The target is a DUF4242 domain-containing protein from Polyangiales.

Target sequence: MARIVVDQHFQRPLTEDDYTRTARRLDVRLDEHGAAWRRSYLSQDRFRMTCEFEARDVDAVRDAYLEADVPFDAIWGADVSAVEDYPELLEKLNEVEGELEEASAPRRTRRRSRSHQEARH

Starting nanobody, numbered sequentially along the chain: QVQLQESGGGLVQPGGSLRLSCAASGRTSSFYIMGWFRQAPGKGREFVASILWSDGDTDYTDSVKGRFTISRDNAKNTMYLQMNNLKPEDTATYYCARGFPFFNGDFGGSVDHWGQGTQVTVSS

The two are predicted to dock like this:
Amino acid sequence: MARIVVDQHFQRPLTEDDYTRTARRLDVRLDEHGAAWRRSYLSQDRFRMTCEFEARDVDAVRDAYLEADVPFDAIWGADVSAVEDYPELLEKLNEVEGELEEASAPRRTRRRSRSHQEARH
Amino acid sequence: QVQLQESGGGLVQPGGSLRLSCAASGRTSSFYIMGWFRQAPGKGREFVASILWSDGDTDYTDSVKGRFTISRDNAKNTMYLQMNNLKPEDTATYYCARGFPFFNGDFGGSVDHWGQGTQVTVSS
């Protein structure tokens, strides 16, 4: 399996309804091609989105987007480097997050072991 | 089209255990989040636990952490809730739910399918 990245932009800020309708169309085609969604990044002004998938190759994801009639700017395969691959850096990151949580008053969003996916809060 | 079927509820003494199951008859893809809500008589439906179908990432309400474990079996398209050290305040109708999350969105607000509910009663 490979990590596949899709870049998109929107002519107006992405709404929840537009996202939900598009994602449901896309979900069917991604599943038929054996592609699995990993995460998405939506710019805070909601004009740009990047989505990550696990799939056999770029063509599996491209075909899903084309069959679902979902526009995109680019689709490309990626090698992944993440802090979780480096135990020493992961330990330093955990120390920094602990210090920020201790120093911070309760804030407007959410919590610790969380992650990652914004739906987790 | 999609149907969610709960099972595993029942009557149990305090300190006991139950395992709830939720079988989905339709397709459950990597975009969906599944979870459990519960509703005691006269109260609103409250979040219990959730699992992201793509990677198995989980979340729990504070009152059940350490006692409840949510899990999935992708091959059977089934979600489970293992409930240990049950307390009388866990008494409720438990509902399986499926949602389609939006960034920083509330799972409860994103639920598009509910199961019929299964009763869990914790009483001596």

All structures and binding outcomes here were computed, and none was tested by experiment.

## Design 1: F103K

With F103K in CDR3, the nanobody was predicted to bind worse than the starting design, which remained the reference. Phe103 had nestled between Tyr19 on the target's helix and Ser40, Tyr41, Leu42 and Met49 on its strands. The lysine variant could not be placed reliably, probably because a charged, flexible chain suits this largely hydrophobic site poorly.

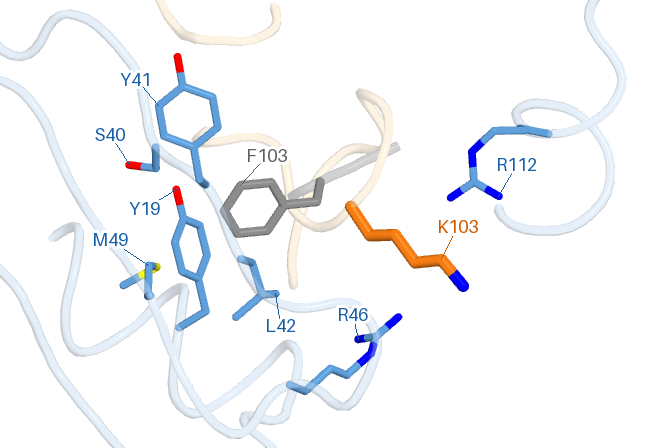
F103K with target Tyr19, Leu42 and Met49, showing the old side chain in gray, the new one in orange and target residues in blue. Here and below, any dashes link polar atoms that lie close in one sampled model; a bond that most other predictions lack is treated as absent in the text.

## Design 2: F31M/F100Y

Computed binding went up with F31M/F100Y, and this became the reference. In CDR1, Met31 kept the phenylalanine's contacts with target Ala23, Asp27 and Trp37 but gave up Leu30. In CDR3, Phe100 had rested against Ala23 alone, whereas Tyr100 also reached Arg24 and hydrogen-bonded to Asp27. A ring bearing a hydroxyl plausibly suits this partly charged helix face, but the binder also moved, and neither change can be credited separately.

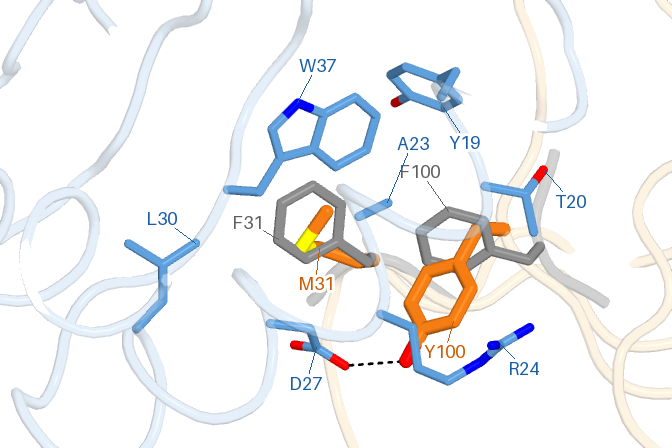
F31M/F100Y with target Ala23, Arg24, Asp27, Leu30 and Trp37.

## Design 3: D59A

D59A in CDR2 left predicted binding about the same and was not kept. Asp59 had formed a salt bridge with target Arg111, while alanine, in a somewhat altered orientation, only grazed Ser115. That bridge to a loop near the end of the target chain apparently contributed little.

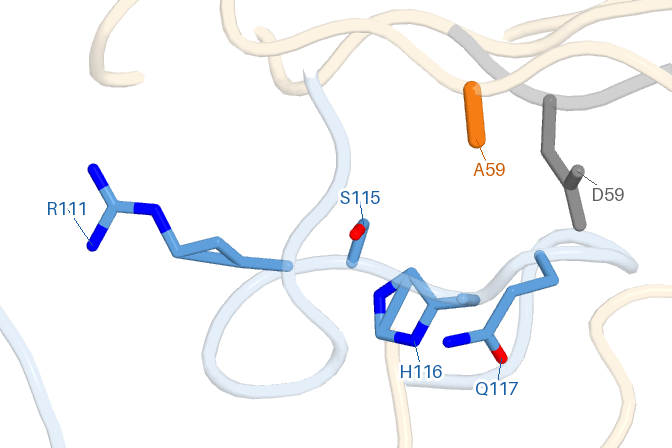
D59A with target Arg111 and Ser115.

## Design 4: S29L

The modelled interface improved with S29L in CDR1, making this the new reference. Ser29 had hydrogen-bonded to target Asp27; leucine instead lay along Asp27, Val28 and Asp31, presumably covering the valine and the nonpolar parts of the aspartates. Its neighbours rearranged as the binder resettled. Ser30 picked up hydrogen bonding to Asp27, while Arg27 let go of Asp27 and Val28 and formed a salt bridge with Asp31.

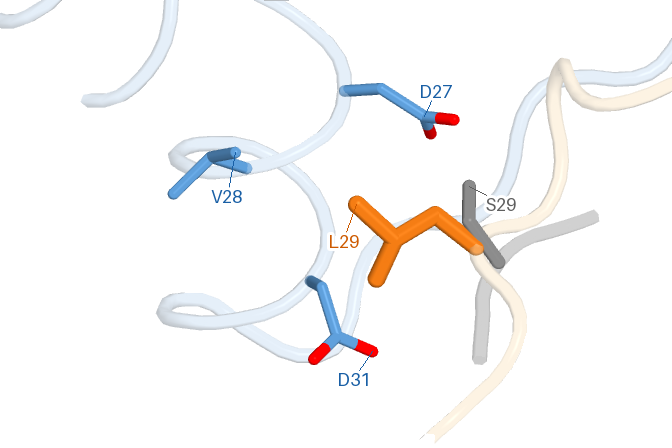
S29L with target Asp27, Val28 and Asp31.

## Design 5: L29Y/M31Y

L29Y/M31Y ranked far lower, and the reference stood. Leu29 had covered the target's helix around Val28, and Met31 had sat against Ala23, Asp27 and Trp37, with a backbone hydrogen bond to Asp27. The variant gave no dependable model of the complex. The rigid rings may have crowded CDR1, although position 31 had earlier accommodated phenylalanine and neither tyrosine was tried alone.

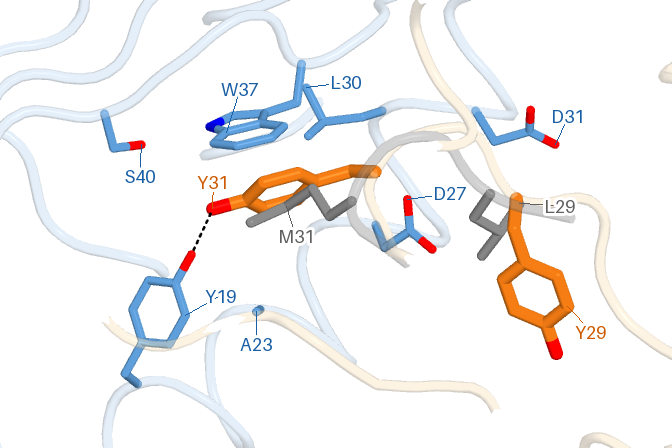
L29Y/M31Y with target Ala23, Asp27, Asp31 and Trp37.

## Design 6: F103V

F103V sent computed binding sharply down and was discarded. The binder shifted, and valine touched only target Leu42, losing the ring's contacts with Tyr19, Ser40, Tyr41 and Met49. Taken with the lysine result, this suggests that the site needs a side chain both hydrophobic and large enough to span helix and strands.

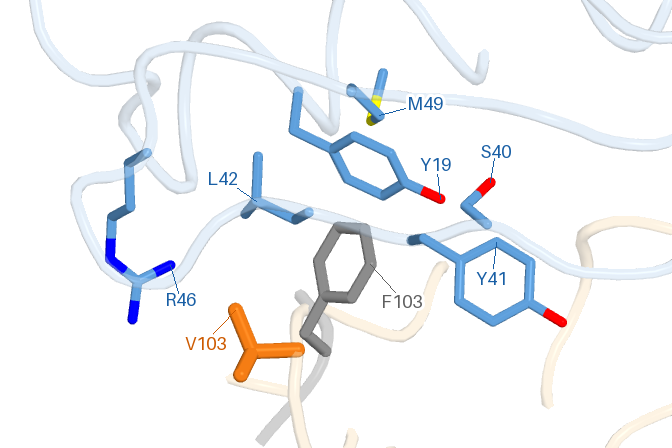
F103V with target Tyr19, Ser40, Tyr41, Leu42 and Met49.

## Design 7: L29S/Y100I

The L29S/Y100I design was predicted to bind worse and was dropped. Ser29 regained its hydrogen bond to target Asp27 but lost the leucine's packing. Ile100 still met Ala23 and Arg24, without the tyrosine's hydrogen bonds to Asp27 and Thr20.

As the binder moved, its Ser30 lost hold of Asp27 and Ala36. New contacts from binder Ser110 to target Glu16, and from binder Asp112 to target Arg24, evidently did not compensate. Reversing the earlier leucine gain could account for some of the decline, so the isoleucine's share is uncertain.

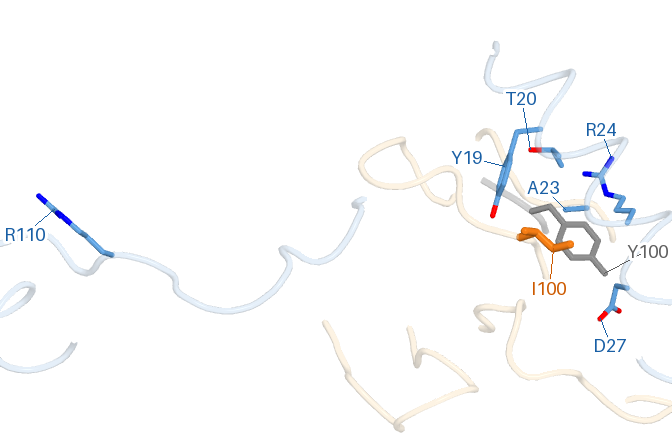
Y100I with target Thr20, Ala23, Arg24 and Asp27.

## Design 8: D106F

After D106F in CDR3, the modelled interface deteriorated, so the aspartate stayed. Neither side chain touched the target consistently, and the contacts do not explain the result. The binder did shift, which might reflect an effect on the shape of the loop.

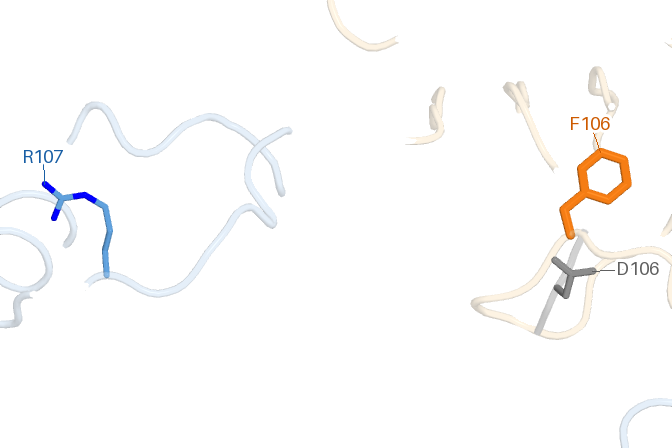
D106F with target Arg107.

## Design 9: R27K/S30R

Predicted binding fell steeply with R27K/S30R in CDR1, and neither change was retained. Binder Arg27 had paired with target Asp31. Ser30 had linked helix and strand, hydrogen-bonding to Asp27 and the backbone of Trp37 while fitting against Ala36 and Trp37. No trustworthy binding orientation emerged for the variant. Since lysine preserves the charge at 27, a bulky arginine in the serine's place is the likelier cause, though this was not isolated.

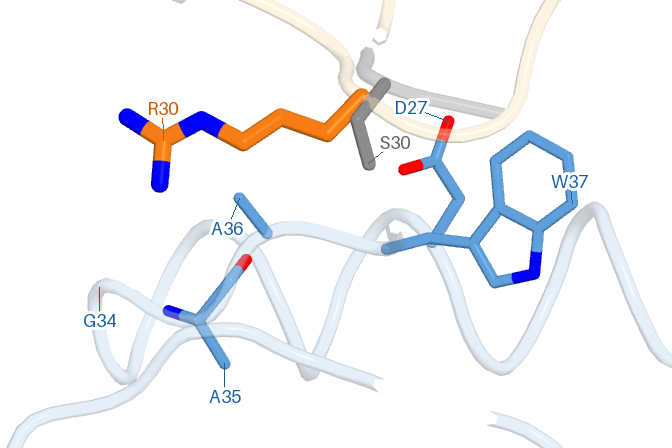
S30R with target Asp27, Ala36 and Trp37.

## Design 10: S54D

S54D in CDR2 ranked far below the reference and was set aside. Ser54 had lain against target Trp37, and with aspartate the binder's position became uncertain. A carboxylate is larger than a hydroxyl and costly to strip of water, which may make it a poor neighbour for the indole ring.

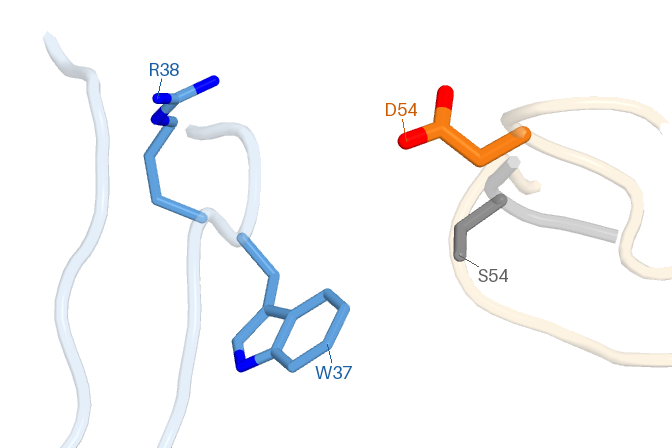
S54D with target Trp37 and Arg38.

## Design 11: R27F/S54K

With R27F/S54K, the nanobody was predicted to bind much worse, leaving the reference unchanged. Phenylalanine could not reproduce Arg27's salt bridge to target Asp31, and lysine put a long, charged chain where Ser54 had met Trp37. The complex could not be modelled with confidence, and either change might have been responsible.

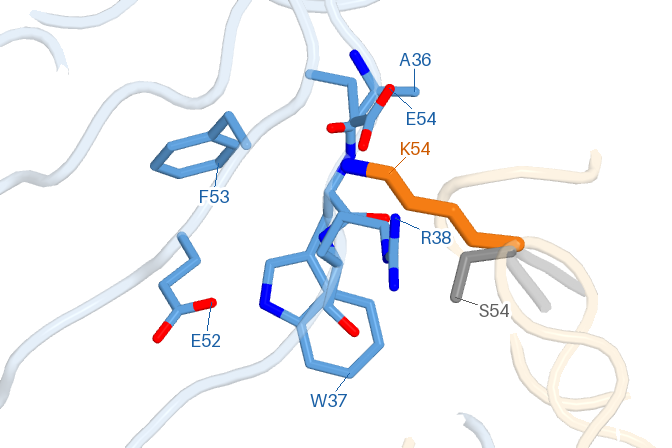
S54K laid onto the earlier design's pose, with target Ala36, Trp37 and Arg38.

## Design 12: Y100R

Computed binding dropped a long way with Y100R, so tyrosine was kept. Tyr100 had stretched across target Ala23, Arg24 and Asp27, hydrogen-bonding to Asp27 and, through a backbone interaction, to Thr20. Arginine might in principle pair with Asp27, but the variant found no convincing placement. Losing the flat ring and bringing a positive charge close to Arg24 are both plausible reasons.

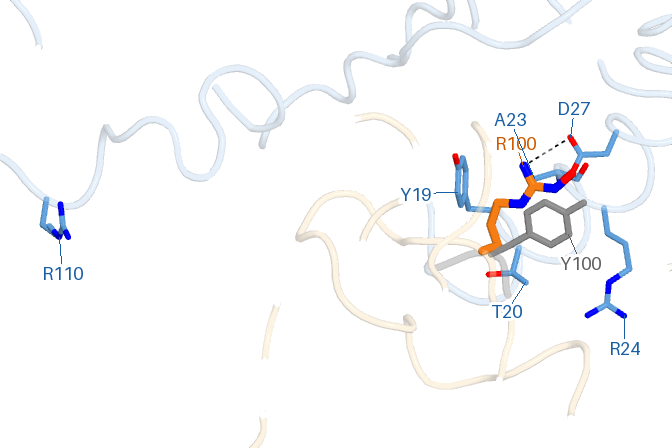
Y100R with target Thr20, Ala23, Arg24 and Asp27.

## Design 13: L29V

The modelled interface deteriorated markedly with L29V, which was not adopted. Valine still touched target Asp27 and Asp31 but fell short of Val28. The binder shifted, adding packing between its Asp112 and target Arg24. Leucine's reach seems to matter, although serine also missed Val28 and design 7 suffered less, so the lost contact does not fully explain so large a drop.

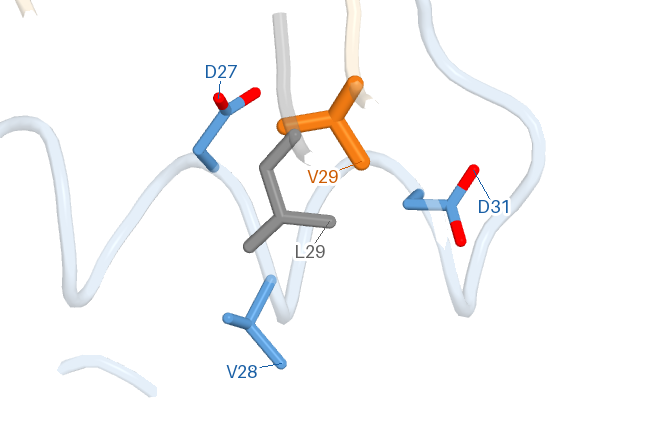
L29V with target Asp27, Val28 and Asp31.

## Design 14: S54Y

S54Y ranked much lower, and serine remained. Tyrosine extended the contact with target Trp37 to Ala36 and Arg38, but the binder moved in accommodating it. Covering more of the strand was therefore no advantage. Together with the aspartate result, this suggests that position 54 has room only for a small side chain.

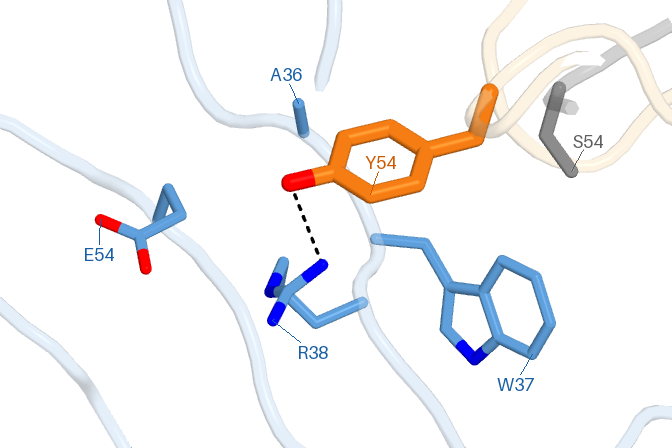
S54Y with target Ala36, Trp37 and Arg38.

## Design 15: G105V

G105V in CDR3 lowered computed binding and was not carried forward. Gly105 had just brushed target Glu16, whereas valine pressed against it and the binder shifted. A nonpolar group probably gains little beside a glutamate, and a beta-branched residue may restrict a backbone that needs glycine's freedom.

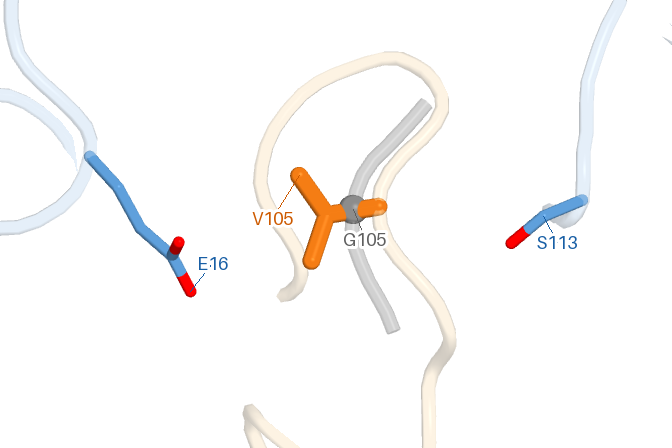
G105V with target Glu16 and Ser113.

## Design 16: D57Y

Predicted binding held roughly level with D57Y in CDR2, and the reference was retained. Asp57 had made only glancing contact with target Arg114, and tyrosine found no lasting partner, though the binder moved. Like position 59, this one appeared peripheral to the interface.

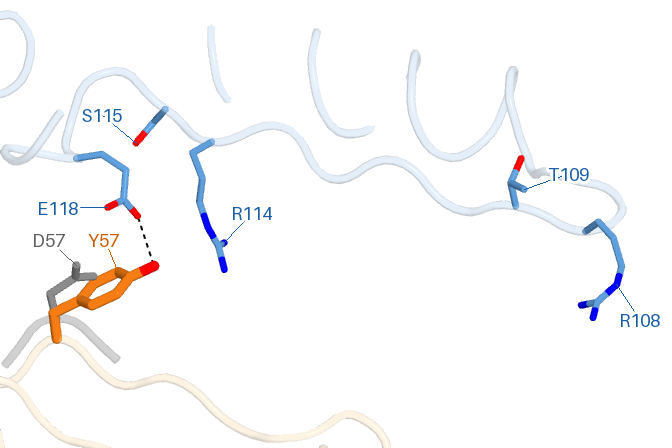
D57Y with target Arg114 and Ser115.

## Design 17: L52F/S54L

The CDR2 pair L52F/S54L was predicted to bind far worse and was abandoned. Leu52 and Ser54 had both leaned on target Trp37, and enlarging them left no reliable model of the complex. Crowding around the tryptophan would fit the other results at position 54, but the effect of Phe52 alone is unknown.

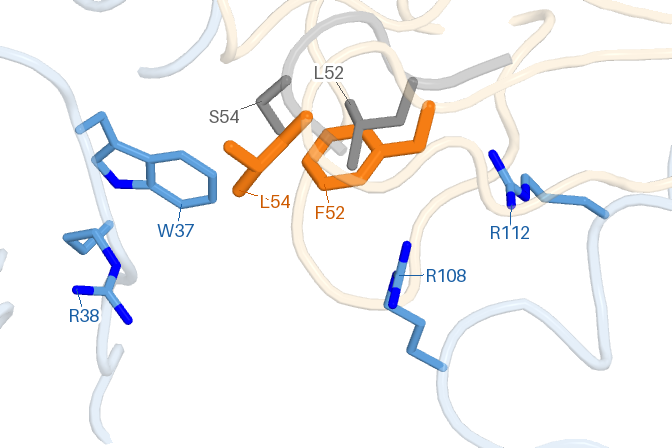
L52F/S54L with target Trp37 and Arg38.

## Design 18: Y32Q

Y32Q in CDR1 raised computed binding and became the reference. Tyrosine and glutamine both made only marginal contact with target Asp27. The binder adjusted its position, and its Tyr100 lost the backbone hydrogen bond to Thr20, so the contacts offer no explanation for the gain. A slimmer side chain may have let the neighbouring loops settle better, but that is conjecture.

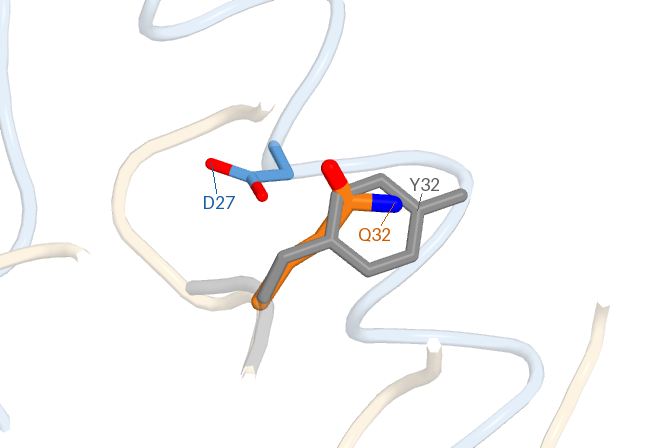
Y32Q with target Asp27.

## What the target wants from a binder

The best design overall was design 18, carrying S29L/F31M/Y32Q/F100Y. It ranked far above the starting nanobody, and its interface was predicted with confidence.

Final sequence: QVQLQESGGGLVQPGGSLRLSCAASGRTLSMQIMGWFRQAPGKGREFVASILWSDGDTDYTDSVKGRFTISRDNAKNTMYLQMNNLKPEDTATYYCARGYPFFNGDFGGSVDHWGQGTQVTVSS

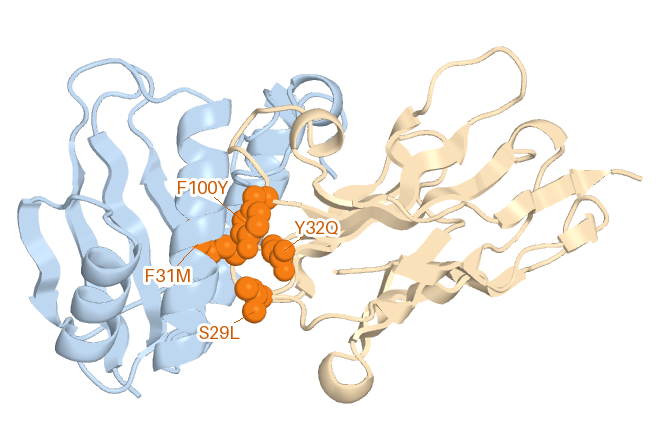
The final complex, with the target in pale blue, the binder in pale orange and side chains that differ from the start as orange spheres.

The predictions favor a binder that covers the target's helix from Glu16 to Asp31 together with the adjoining strands. In CDR3, they favor a large aromatic residue at 103, among target Tyr19, Leu42 and Met49, and tyrosine at 100, lying over Ala23 and Arg24 and hydrogen-bonding to Asp27. Binder Phe102, against Thr15, Glu16, Tyr19, Leu42 and Arg46, and binder Asp112, paired with Arg24, also belong to this interface but were never varied.

In CDR1, the favored arrangement has leucine at 29 reaching target Val28, and glutamine at 32 for reasons that remain unclear. It also includes Arg27 paired with target Asp31, a small hydrogen-bonding Ser30 between helix and strand, and Met31 against Ala23 and Trp37, though these positions were only changed alongside others. In CDR2, the models favor a small, neutral serine at 54, which joins Leu52 against target Trp37.

The predictions argue against lysine or valine at 103, arginine at 100, valine at 29, added bulk or charge at 54, and the hydrophobic replacements tried at 105 and 106. Changes at 57 and 59, facing the target's arginine-rich tail, made little difference to computed binding.